Side-chain edits to a minibinder against a cyclophilin TM1367-like protein

The target was a cyclophilin TM1367-like domain-containing protein from Chloroflexota, possibly a single domain of it. Its site combined aromatic side chains on strands with neighbouring loops and a short helical stretch. All structures and outcomes here came from computational prediction, and none was measured in a laboratory.

Target sequence: MDLTIEFKNQAFTINALLNQTETAKSFVDILPINSPINLWGEEIYFPVDLYLDNELPQETVNIGDIAYWPPGNAFCIFFGETPASVDGNIKPASAVTVIGKLESDPEVLKRVKSGENIIIRRDK

Starting binder, 81 residues: SEREEARELLRRARRLRRKVDRVEEELREARAAGDRGAVWEAGARLKELEAQLAEMKREARGARTPSLRERMFSALRRAFQ

Folding the sequences together gives this model.
């Protein structure tokens, strides 16, 4: 499933590809999303209407990963180092389930600011 | 002294551990109650507390001597056992 992720205030869109996890399938069912974002270092996160356990918990992720974080019922986009990162290993605050990855260059996300609105929709 | 620096870090780490424990209990209660706003608030606090722990770990890694570094990491391990 391809997603379109839009930041109107920054005038760009990026694409993502969801994987085959059950969490990713559940995420499709709650689209479209329009939400203000929060930043935690170079991680975008915000609550979504998913109330799931950690299906495939990972303690580290890669730049460009998108994930679900159960403690805050949050959708996450990792685009660089977080406060928990060590020696280039990108770490969430606690284990996440990776549900997909960005197909666009995550570097553009360094321009976004806390409180901006993200729009996520199916790309068909 | 190095011992006093490590003891100060231990006190800070133990205080942080107690905050984490409290917020984790709040999260469990919020989930059980279906209180979605409280779940989000507890999750956001856990992120802030994790950032504070990461800062303490960076302090330990930057210790001026290997002896102080070992004492500081020992303190962090003891607080979070």
């Amino acid at each position: 499933m391809d997603l379109t992720i839009e930041f109107k205030n920054q005038a760009f869109t990026i694409n993502a590809l969801l994987n085959q996890t059950e969490t990713a399938k559940s995420f499709v069912d709650i689209l479209p999303i329009n939400s203000p974002i929060n930043l935690w270092g170079e991680e975008i996160y915000f609550p979504v209407d998913l109330y799931l356990d950690n299906e495939l918990p990972q303690e580290t992720v890669n730049i460009g990963d998108i994930a679900y974080w159960p403690p805050g019922n949050a959708f996450c986009i990792f685009f660089g180092e977080t406060p928990a990162s060590v020696d280039g290993n990108i770490k969430p605050a606690s284990a996440v389930t990776v549900i997909g990855k960005l197909e666009s260059d995550p570097e553009v996300l360094k321009r976004v600011k806390s409180g901006e609105n993200i729009i996520i929709r199916r790309d068909k | 002294s190095e011992r006093e620096e490590a003891r100060e870090l231990l006190r800070r780490a133990r205080r942080l551990r107690r905050k984490v424990d409290r917020v984790e209990e709040e999260l469990r209660e919020a989930r059980a109650a279906g209180d979605r706003g409280a779940v989000w608030e507890a999750g956001a606090r856990l992120k802030e507390l994790e950032a504070q722990l990461a800062e303490m770990k960076r302090e330990a890694r930057g210790a001026r001597t290997p002896s102080l570094r070992e004492r500081m990491f020992s303190a962090l391990r003891r607080a979070f056992q």

The binder initially laid its second helix across the target's Trp40, Tyr45, Trp69, Pro83 and Ala93. Each variant was compared with the parent, the best design up to that point. Below, edited residues belong to the binder, and the residues they touched belong to the target.

The first variant changed valine 20 to isoleucine, alanine 44 to phenylalanine, glutamate 50 to phenylalanine and alanine 51 to glutamate. Val20 and Ala44 had no steady contacts, while Glu50 touched Trp40 and Ala93, and Ala51 touched Trp40 and Pro83. The predicted outcome was a gain in binding, and this variant became the parent. Phe44 packed against Tyr45, Trp69 and Gly72, Phe50 against Trp40, Pro83, Ala84 and Ala93, and Glu51 against Trp40; Ile20 stayed clear. The pose shifted, losing hydrogen bonds to the target's Pro70 and Tyr51. The new rings plausibly covered nonpolar surface better, though no edit was isolated.

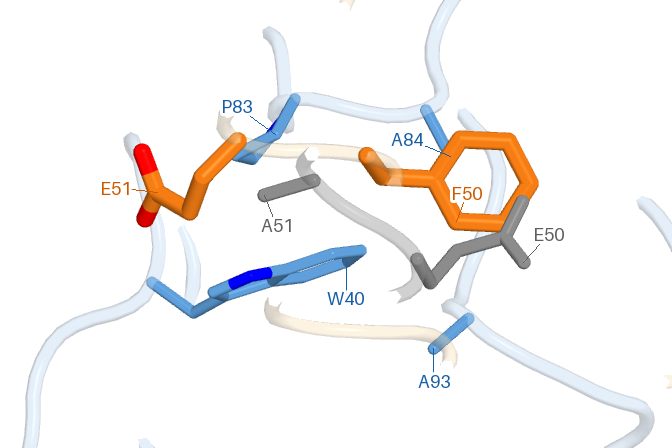
Glutamate 50 to phenylalanine and alanine 51 to glutamate beside Trp40, Pro83 and Ala93, with old side chains gray, new ones orange and target residues blue. In every panel, a dashed line is a polar contact in that particular model; some don't hold up in repeat predictions, and the text doesn't count them.

Next came phenylalanine 44 to tyrosine, leucine 46 to histidine, lysine 47 to methionine and leucine 53 to isoleucine. Besides Phe44's contacts, Leu46 touched Ala93 and Leu53 grazed Pro83. Lys47 lay against Trp40, Tyr45 and Trp69, with a backbone hydrogen bond to Trp40 and a salt bridge to Glu43. The edits appeared to compromise predicted binding severely, leaving no reliable pose. Methionine's inability to form that salt bridge may have contributed.

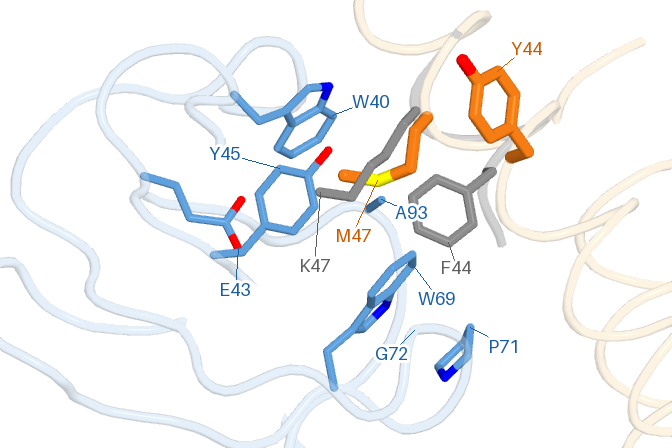
Lysine 47 to methionine and phenylalanine 44 to tyrosine near Glu43, Tyr45 and Trp69, overlaid on the parent's pose.

Leucine 53 to tryptophan and alanine 54 to leucine altered residues that respectively skimmed and rested on Pro83. The model indicated a much weaker interface and could not place the binder confidently. Larger side chains may have crowded this loop.

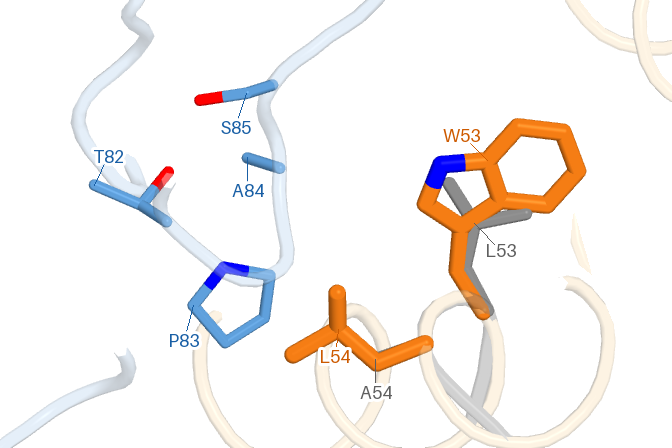
Alanine 54 to leucine and leucine 53 to tryptophan near Pro83 and Ser85, overlaid on the parent's pose.

Valine 39 to isoleucine and glutamate 51 to isoleucine replaced side chains touching Pro71 and Trp40, respectively. With these in place, predicted binding fell sharply and the pose became uncertain. Extra bulk at Pro71 or the loss of a polar partner for Trp40 could have been responsible.

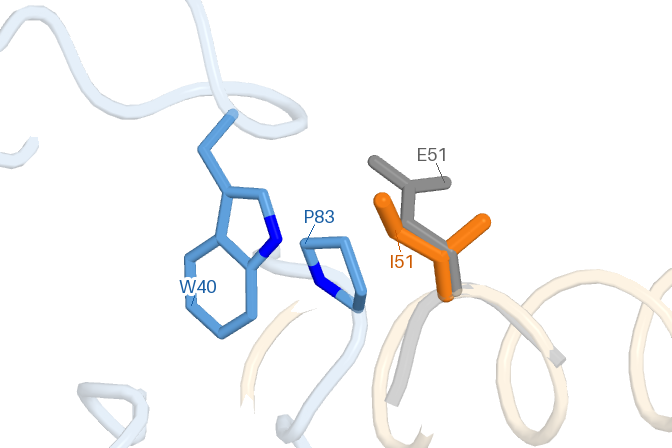
Glutamate 51 to isoleucine near Trp40 and Pro83, overlaid on the parent's pose.

Phenylalanine 50 to leucine was examined with lysine 57 to arginine. Phe50 covered the patch around Trp40 and Ala93, and Lys57 hydrogen-bonded to the Ser85 backbone. Predicted binding was greatly diminished, with no dependable pose. Leucine probably covered less of the patch than a flat ring, although arginine's part was unresolved.

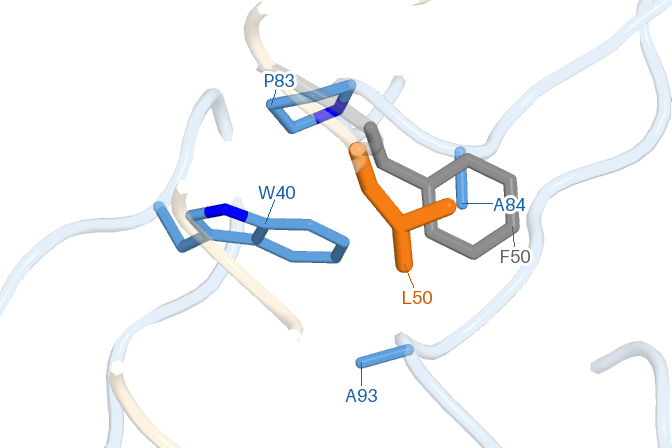
Phenylalanine 50 to leucine among Trp40, Pro83, Ala84 and Ala93.

Another variant combined phenylalanine 50 to tyrosine, glutamate 51 to arginine, leucine 53 to isoleucine and lysine 57 to arginine, along the stretch facing Trp40, Pro83 and Ser85. The computed outcome was a large loss, without a settled pose. Charge reversal beside the target's Trp40 was one possible cause among several.

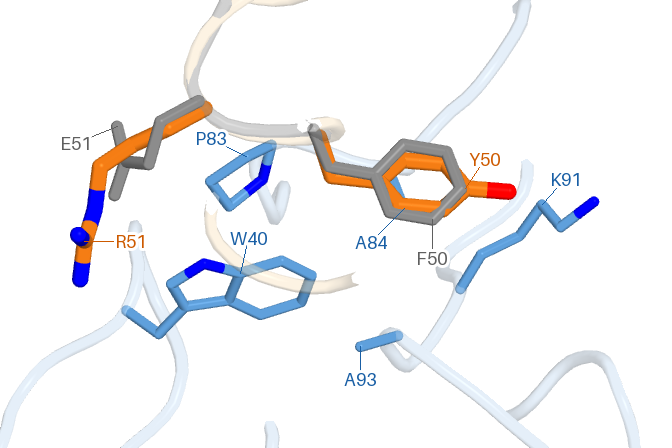
Phenylalanine 50 to tyrosine and glutamate 51 to arginine near Trp40, Pro83 and Lys91, overlaid on the parent's pose.

Valine 39 to isoleucine was then paired with phenylalanine 44 to aspartate, altering the contacts with Pro71 and with Tyr45, Trp69 and Gly72. The pair appeared to impair modelled binding badly, and no credible pose emerged. A short, charged aspartate would poorly replace a ring against aromatic residues, but Ile39 was also suspect.

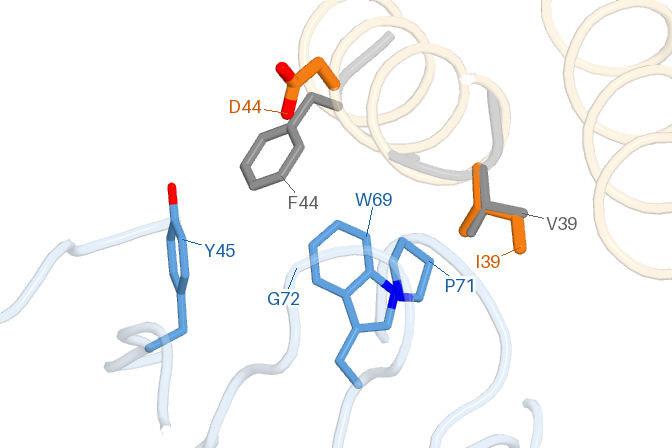
Phenylalanine 44 to aspartate and valine 39 to isoleucine near Tyr45, Trp69 and Pro71, overlaid on the parent's pose.

Those two edits recurred with glycine 43 to arginine and leucine 53 to phenylalanine. Gly43 had just brushed Trp69, Pro71 and Ala93, and Leu53 had brushed Pro83. The model again gave a far weaker interface with no trustworthy pose. Arginine may have lacked room, though the shared edits could have sufficed.

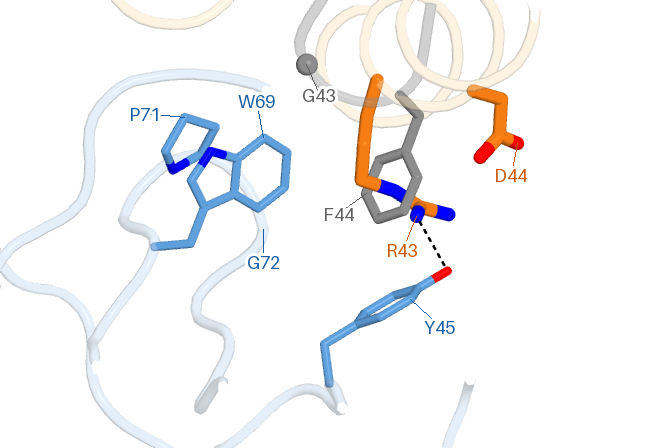
Glycine 43 to arginine and phenylalanine 44 to aspartate near Tyr45, Trp69 and Pro71.

The next variant changed tryptophan 40 to arginine, glycine 43 to alanine, phenylalanine 44 to aspartate and phenylalanine 50 to tyrosine. The binder's Trp40 had only skimmed Pro71 and Gly72; the other contacts were as above. With these edits, predicted binding fell, but a pose persisted. Arg40 remained peripheral, Ala43 met Trp69 and Pro71, Tyr50 kept its predecessor's partners, and Asp44 made no steady contact. Lost packing at position 44 probably contributed, yet aspartate there did not necessarily destroy the pose.

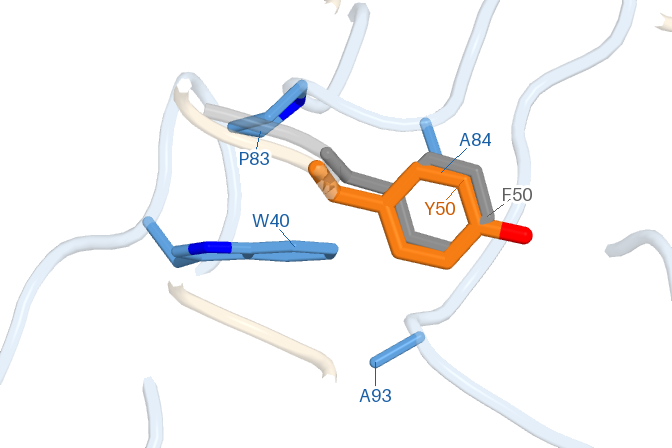
Phenylalanine 50 to tyrosine among Trp40, Pro83, Ala84 and Ala93.

Leucine 27 to asparagine, arginine 36 to lysine, phenylalanine 50 to tryptophan and arginine 77 to tyrosine were examined together. Leu27 grazed Pro71 and Ser94, Arg36 had no steady partner, Phe50 covered its patch, and Arg77 grazed Asp87. Computed binding was diminished. Asn27 and Trp50 hydrogen-bonded to the backbones of Pro71 and Ala93, respectively, Lys36 touched Tyr51, and Tyr77 stayed marginal. However, the pose shifted, position 50 lost Pro83, and the binder's Phe44 lost Trp69 and Gly72. The displaced packing may have outweighed the new bonds.

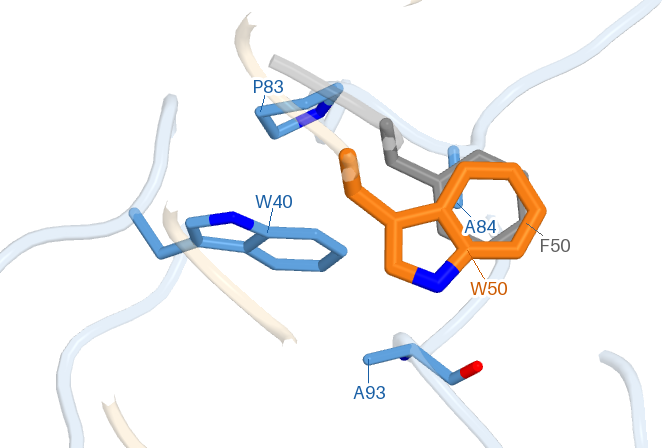
Phenylalanine 50 to tryptophan among Trp40, Pro83, Ala84 and Ala93.

Alanine 54 to glycine and lysine 57 to isoleucine altered the contacts with Pro83 and Ser85. The predicted outcome was a heavy loss, with the binder's placement unresolved. Glycine lacks the packing methyl and tends to destabilize helices, while isoleucine has no side-chain hydrogen-bond donor; either could have mattered.

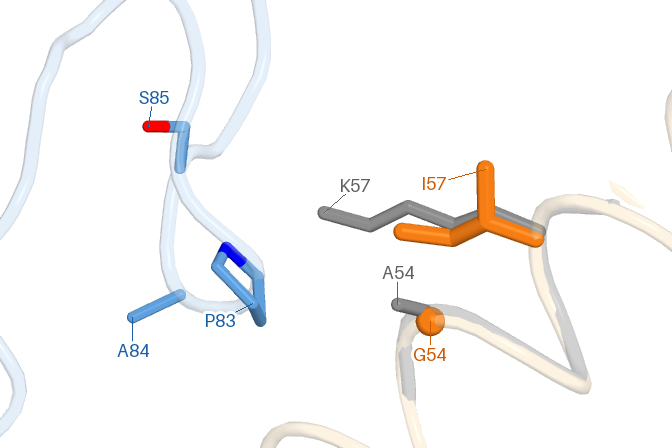
Lysine 57 to isoleucine and alanine 54 to glycine near Pro83 and Ser85, overlaid on the parent's pose.

Lysine 47 to tyrosine, phenylalanine 50 to leucine, glutamate 51 to lysine and lysine 57 to tyrosine replaced the partners of Glu43, Trp40 and Ser85 at once. They appeared to compromise predicted binding drastically, and no firm pose remained. Losing the salt bridge and the phenyl ring together plausibly removed too much support.

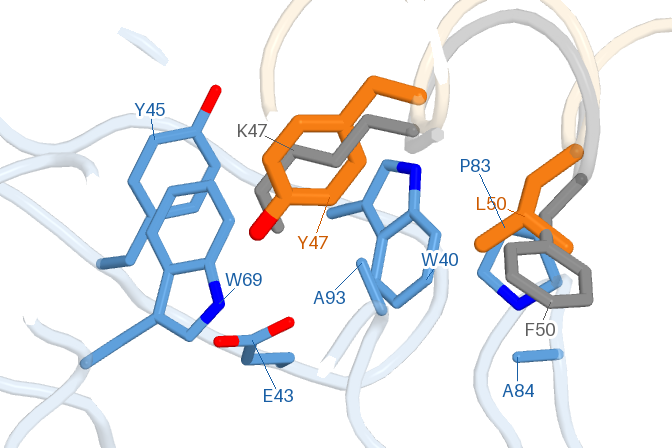
Lysine 47 to tyrosine and phenylalanine 50 to leucine near Trp40, Glu43 and Trp69, overlaid on the parent's pose.

Tryptophan 40 to lysine accompanied arginine 78 to glutamate. The tryptophan skimmed Pro71 and Gly72, and the arginine had no steady contact. The model indicated a stronger interface, and this variant became the parent. Lys40 only brushed Pro71 and Glu78 stayed clear, so their contacts did not explain the gain. In this model, the binder's Glu51 also hydrogen-bonded to Trp40 and touched Pro83, Arg36 met Tyr51, and Phe44 no longer packed against Tyr45.

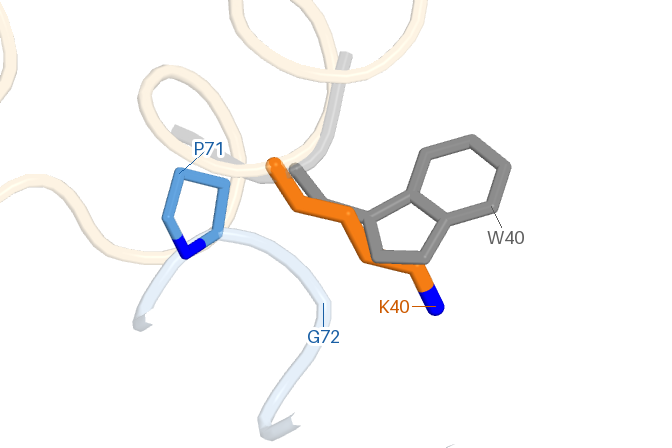
Tryptophan 40 to lysine beside Pro71 and Gly72.

The following variant changed valine 23 to alanine, valine 39 to isoleucine, glutamate 41 to serine and glutamate 51 to isoleucine. Val23 and Glu41 had no steady partners, Val39 touched Pro71, and Glu51 bonded to Trp40. With these in place, predicted binding dropped steeply and the pose was indeterminate. This echoed the earlier pairing of Ile39 and Ile51 without separating their effects.

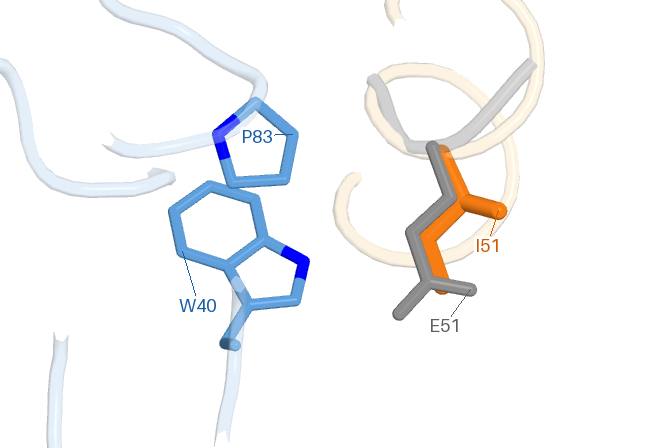
Glutamate 51 to isoleucine near Trp40 and Pro83, overlaid on the parent's pose.

Leucine 27 to phenylalanine was examined with leucine 46 to glutamate. Leu27 grazed Ser94, and Leu46 rested on Ala93. Modelled binding was reduced. Phe27 packed against Pro71 and Ser94, but Glu46 only skimmed Ala93 and Ser94. Among the binder's other residues, Phe50 lost Ala93 while Lys47 gained it. A carboxylate probably suited that methyl side chain less well than leucine had.

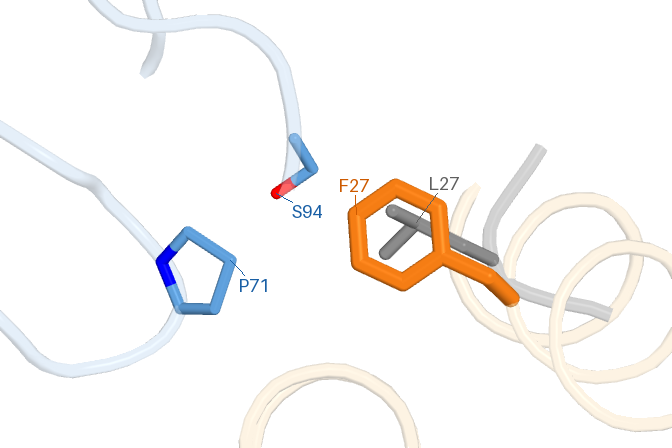
Leucine 27 to phenylalanine beside Pro71 and Ser94.

Arginine 36 to glycine and phenylalanine 44 to serine replaced residues lying against Tyr51 and against Trp69 and Gly72, respectively. The computed outcome was a major loss, with no convincing pose. Both edits plausibly left too little side chain to cover the target's rings.

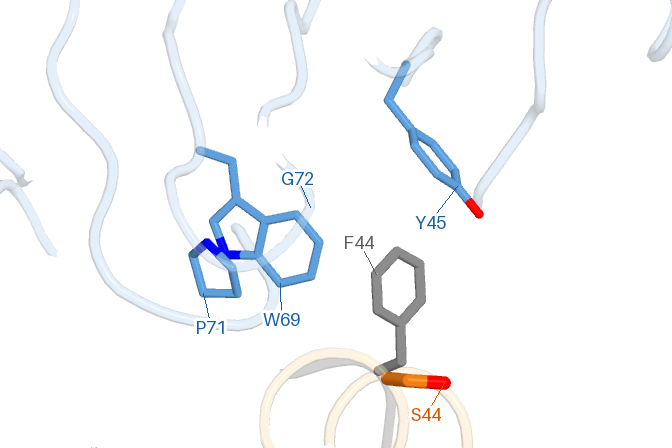
Phenylalanine 44 to serine near Tyr45, Trp69, Pro71 and Gly72.

Glutamate 51 to leucine and alanine 54 to leucine altered two neighbours of Pro83, the first also bonded to Trp40. They appeared to weaken predicted binding greatly. Both leucines still touched Pro83, and Leu51 touched Trp40, but the hydrogen bond was gone and the pose shifted. Added bulk may have displaced the helix.

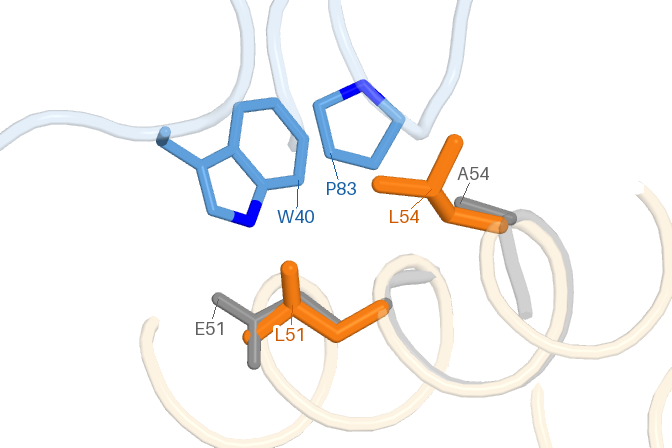
Glutamate 51 to leucine and alanine 54 to leucine beside Trp40 and Pro83.

Phenylalanine 50 to leucine returned with lysine 57 to leucine, changing the cover over Trp40 and Ala93 and the partner of Ser85. The model gave a much weaker interface and no assured pose. Leu50 had always accompanied an edit of Lys57, so the ring and the hydrogen bond remained equally plausible explanations.

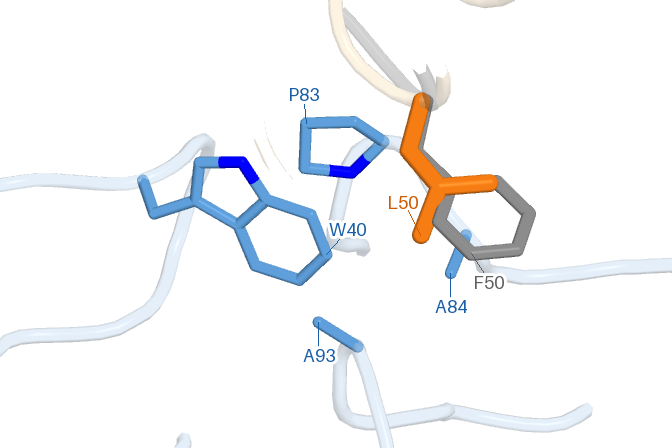
Phenylalanine 50 to leucine among Trp40, Pro83 and Ala93, overlaid on the parent's pose.

Arginine 36 to tyrosine and lysine 47 to leucine replaced the partners of Tyr51 and of Glu43 and its aromatic neighbours. With both in place, predicted binding fell sharply and the pose was unreliable. As with methionine and tyrosine at position 47, loss of the salt bridge was a likely contributor.

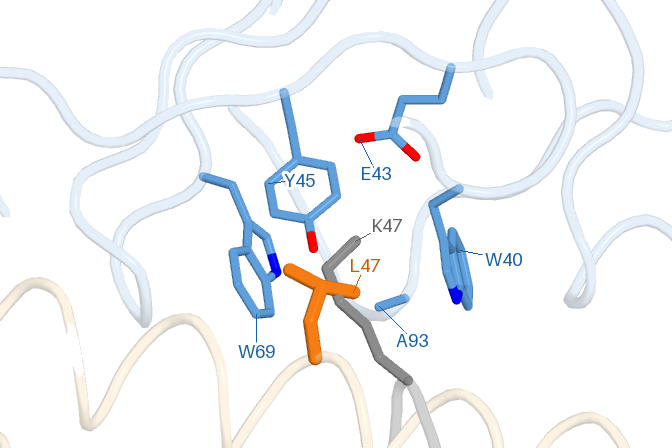
Lysine 47 to leucine near Trp40, Glu43, Tyr45 and Trp69.

The best design therefore carried Ile20, Lys40, Phe44, Phe50, Glu51 and Glu78. Its interface was confidently modelled, and its predicted binding far exceeded that of the starting binder.

Final binder: SEREEARELLRRARRLRRKIDRVEEELREARAAGDRGAVKEAGFRLKELFEQLAEMKREARGARTPSLRERMFSALREAFQ

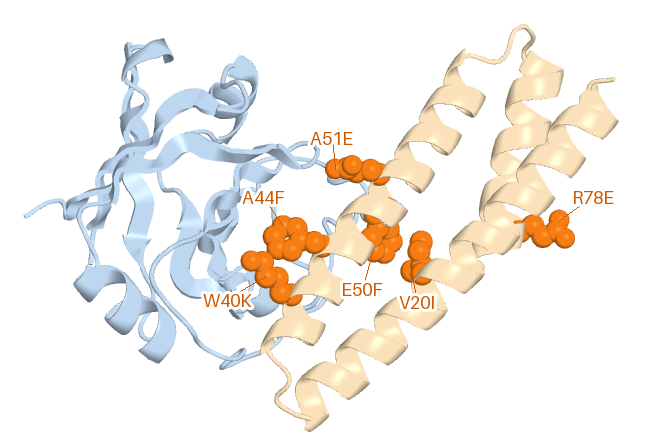
The final complex, with the target pale blue, the binder pale orange and side chains differing from the start as orange spheres.

The predictions favored a binder whose second helix carried the interface, with phenylalanine at position 44 against the target's Trp69 and Gly72, and at position 50 against Trp40, Pro83, Ala84 and Ala93. Between them they favored Lys47, whose aliphatic stem could lie along the aromatic residues while its charge met Glu43. Glu51 and Lys57 supplied hydrogen bonds to the target's Trp40 and Ser85. Nonpolar Val39, Leu46 and Ala54 suited Pro71, Ala93 and Pro83, respectively, and Arg36 lay against Tyr51.

Because edits always came in groups, these preferences remained inferences. The predictions argued against uncharged replacements for Lys47, small polar residues at position 44, leucine at 50, hydrophobic replacements at 51 and 57, and added bulk at 39 and 54. They also argued against gaining peripheral contacts at the expense of the central aromatic packing.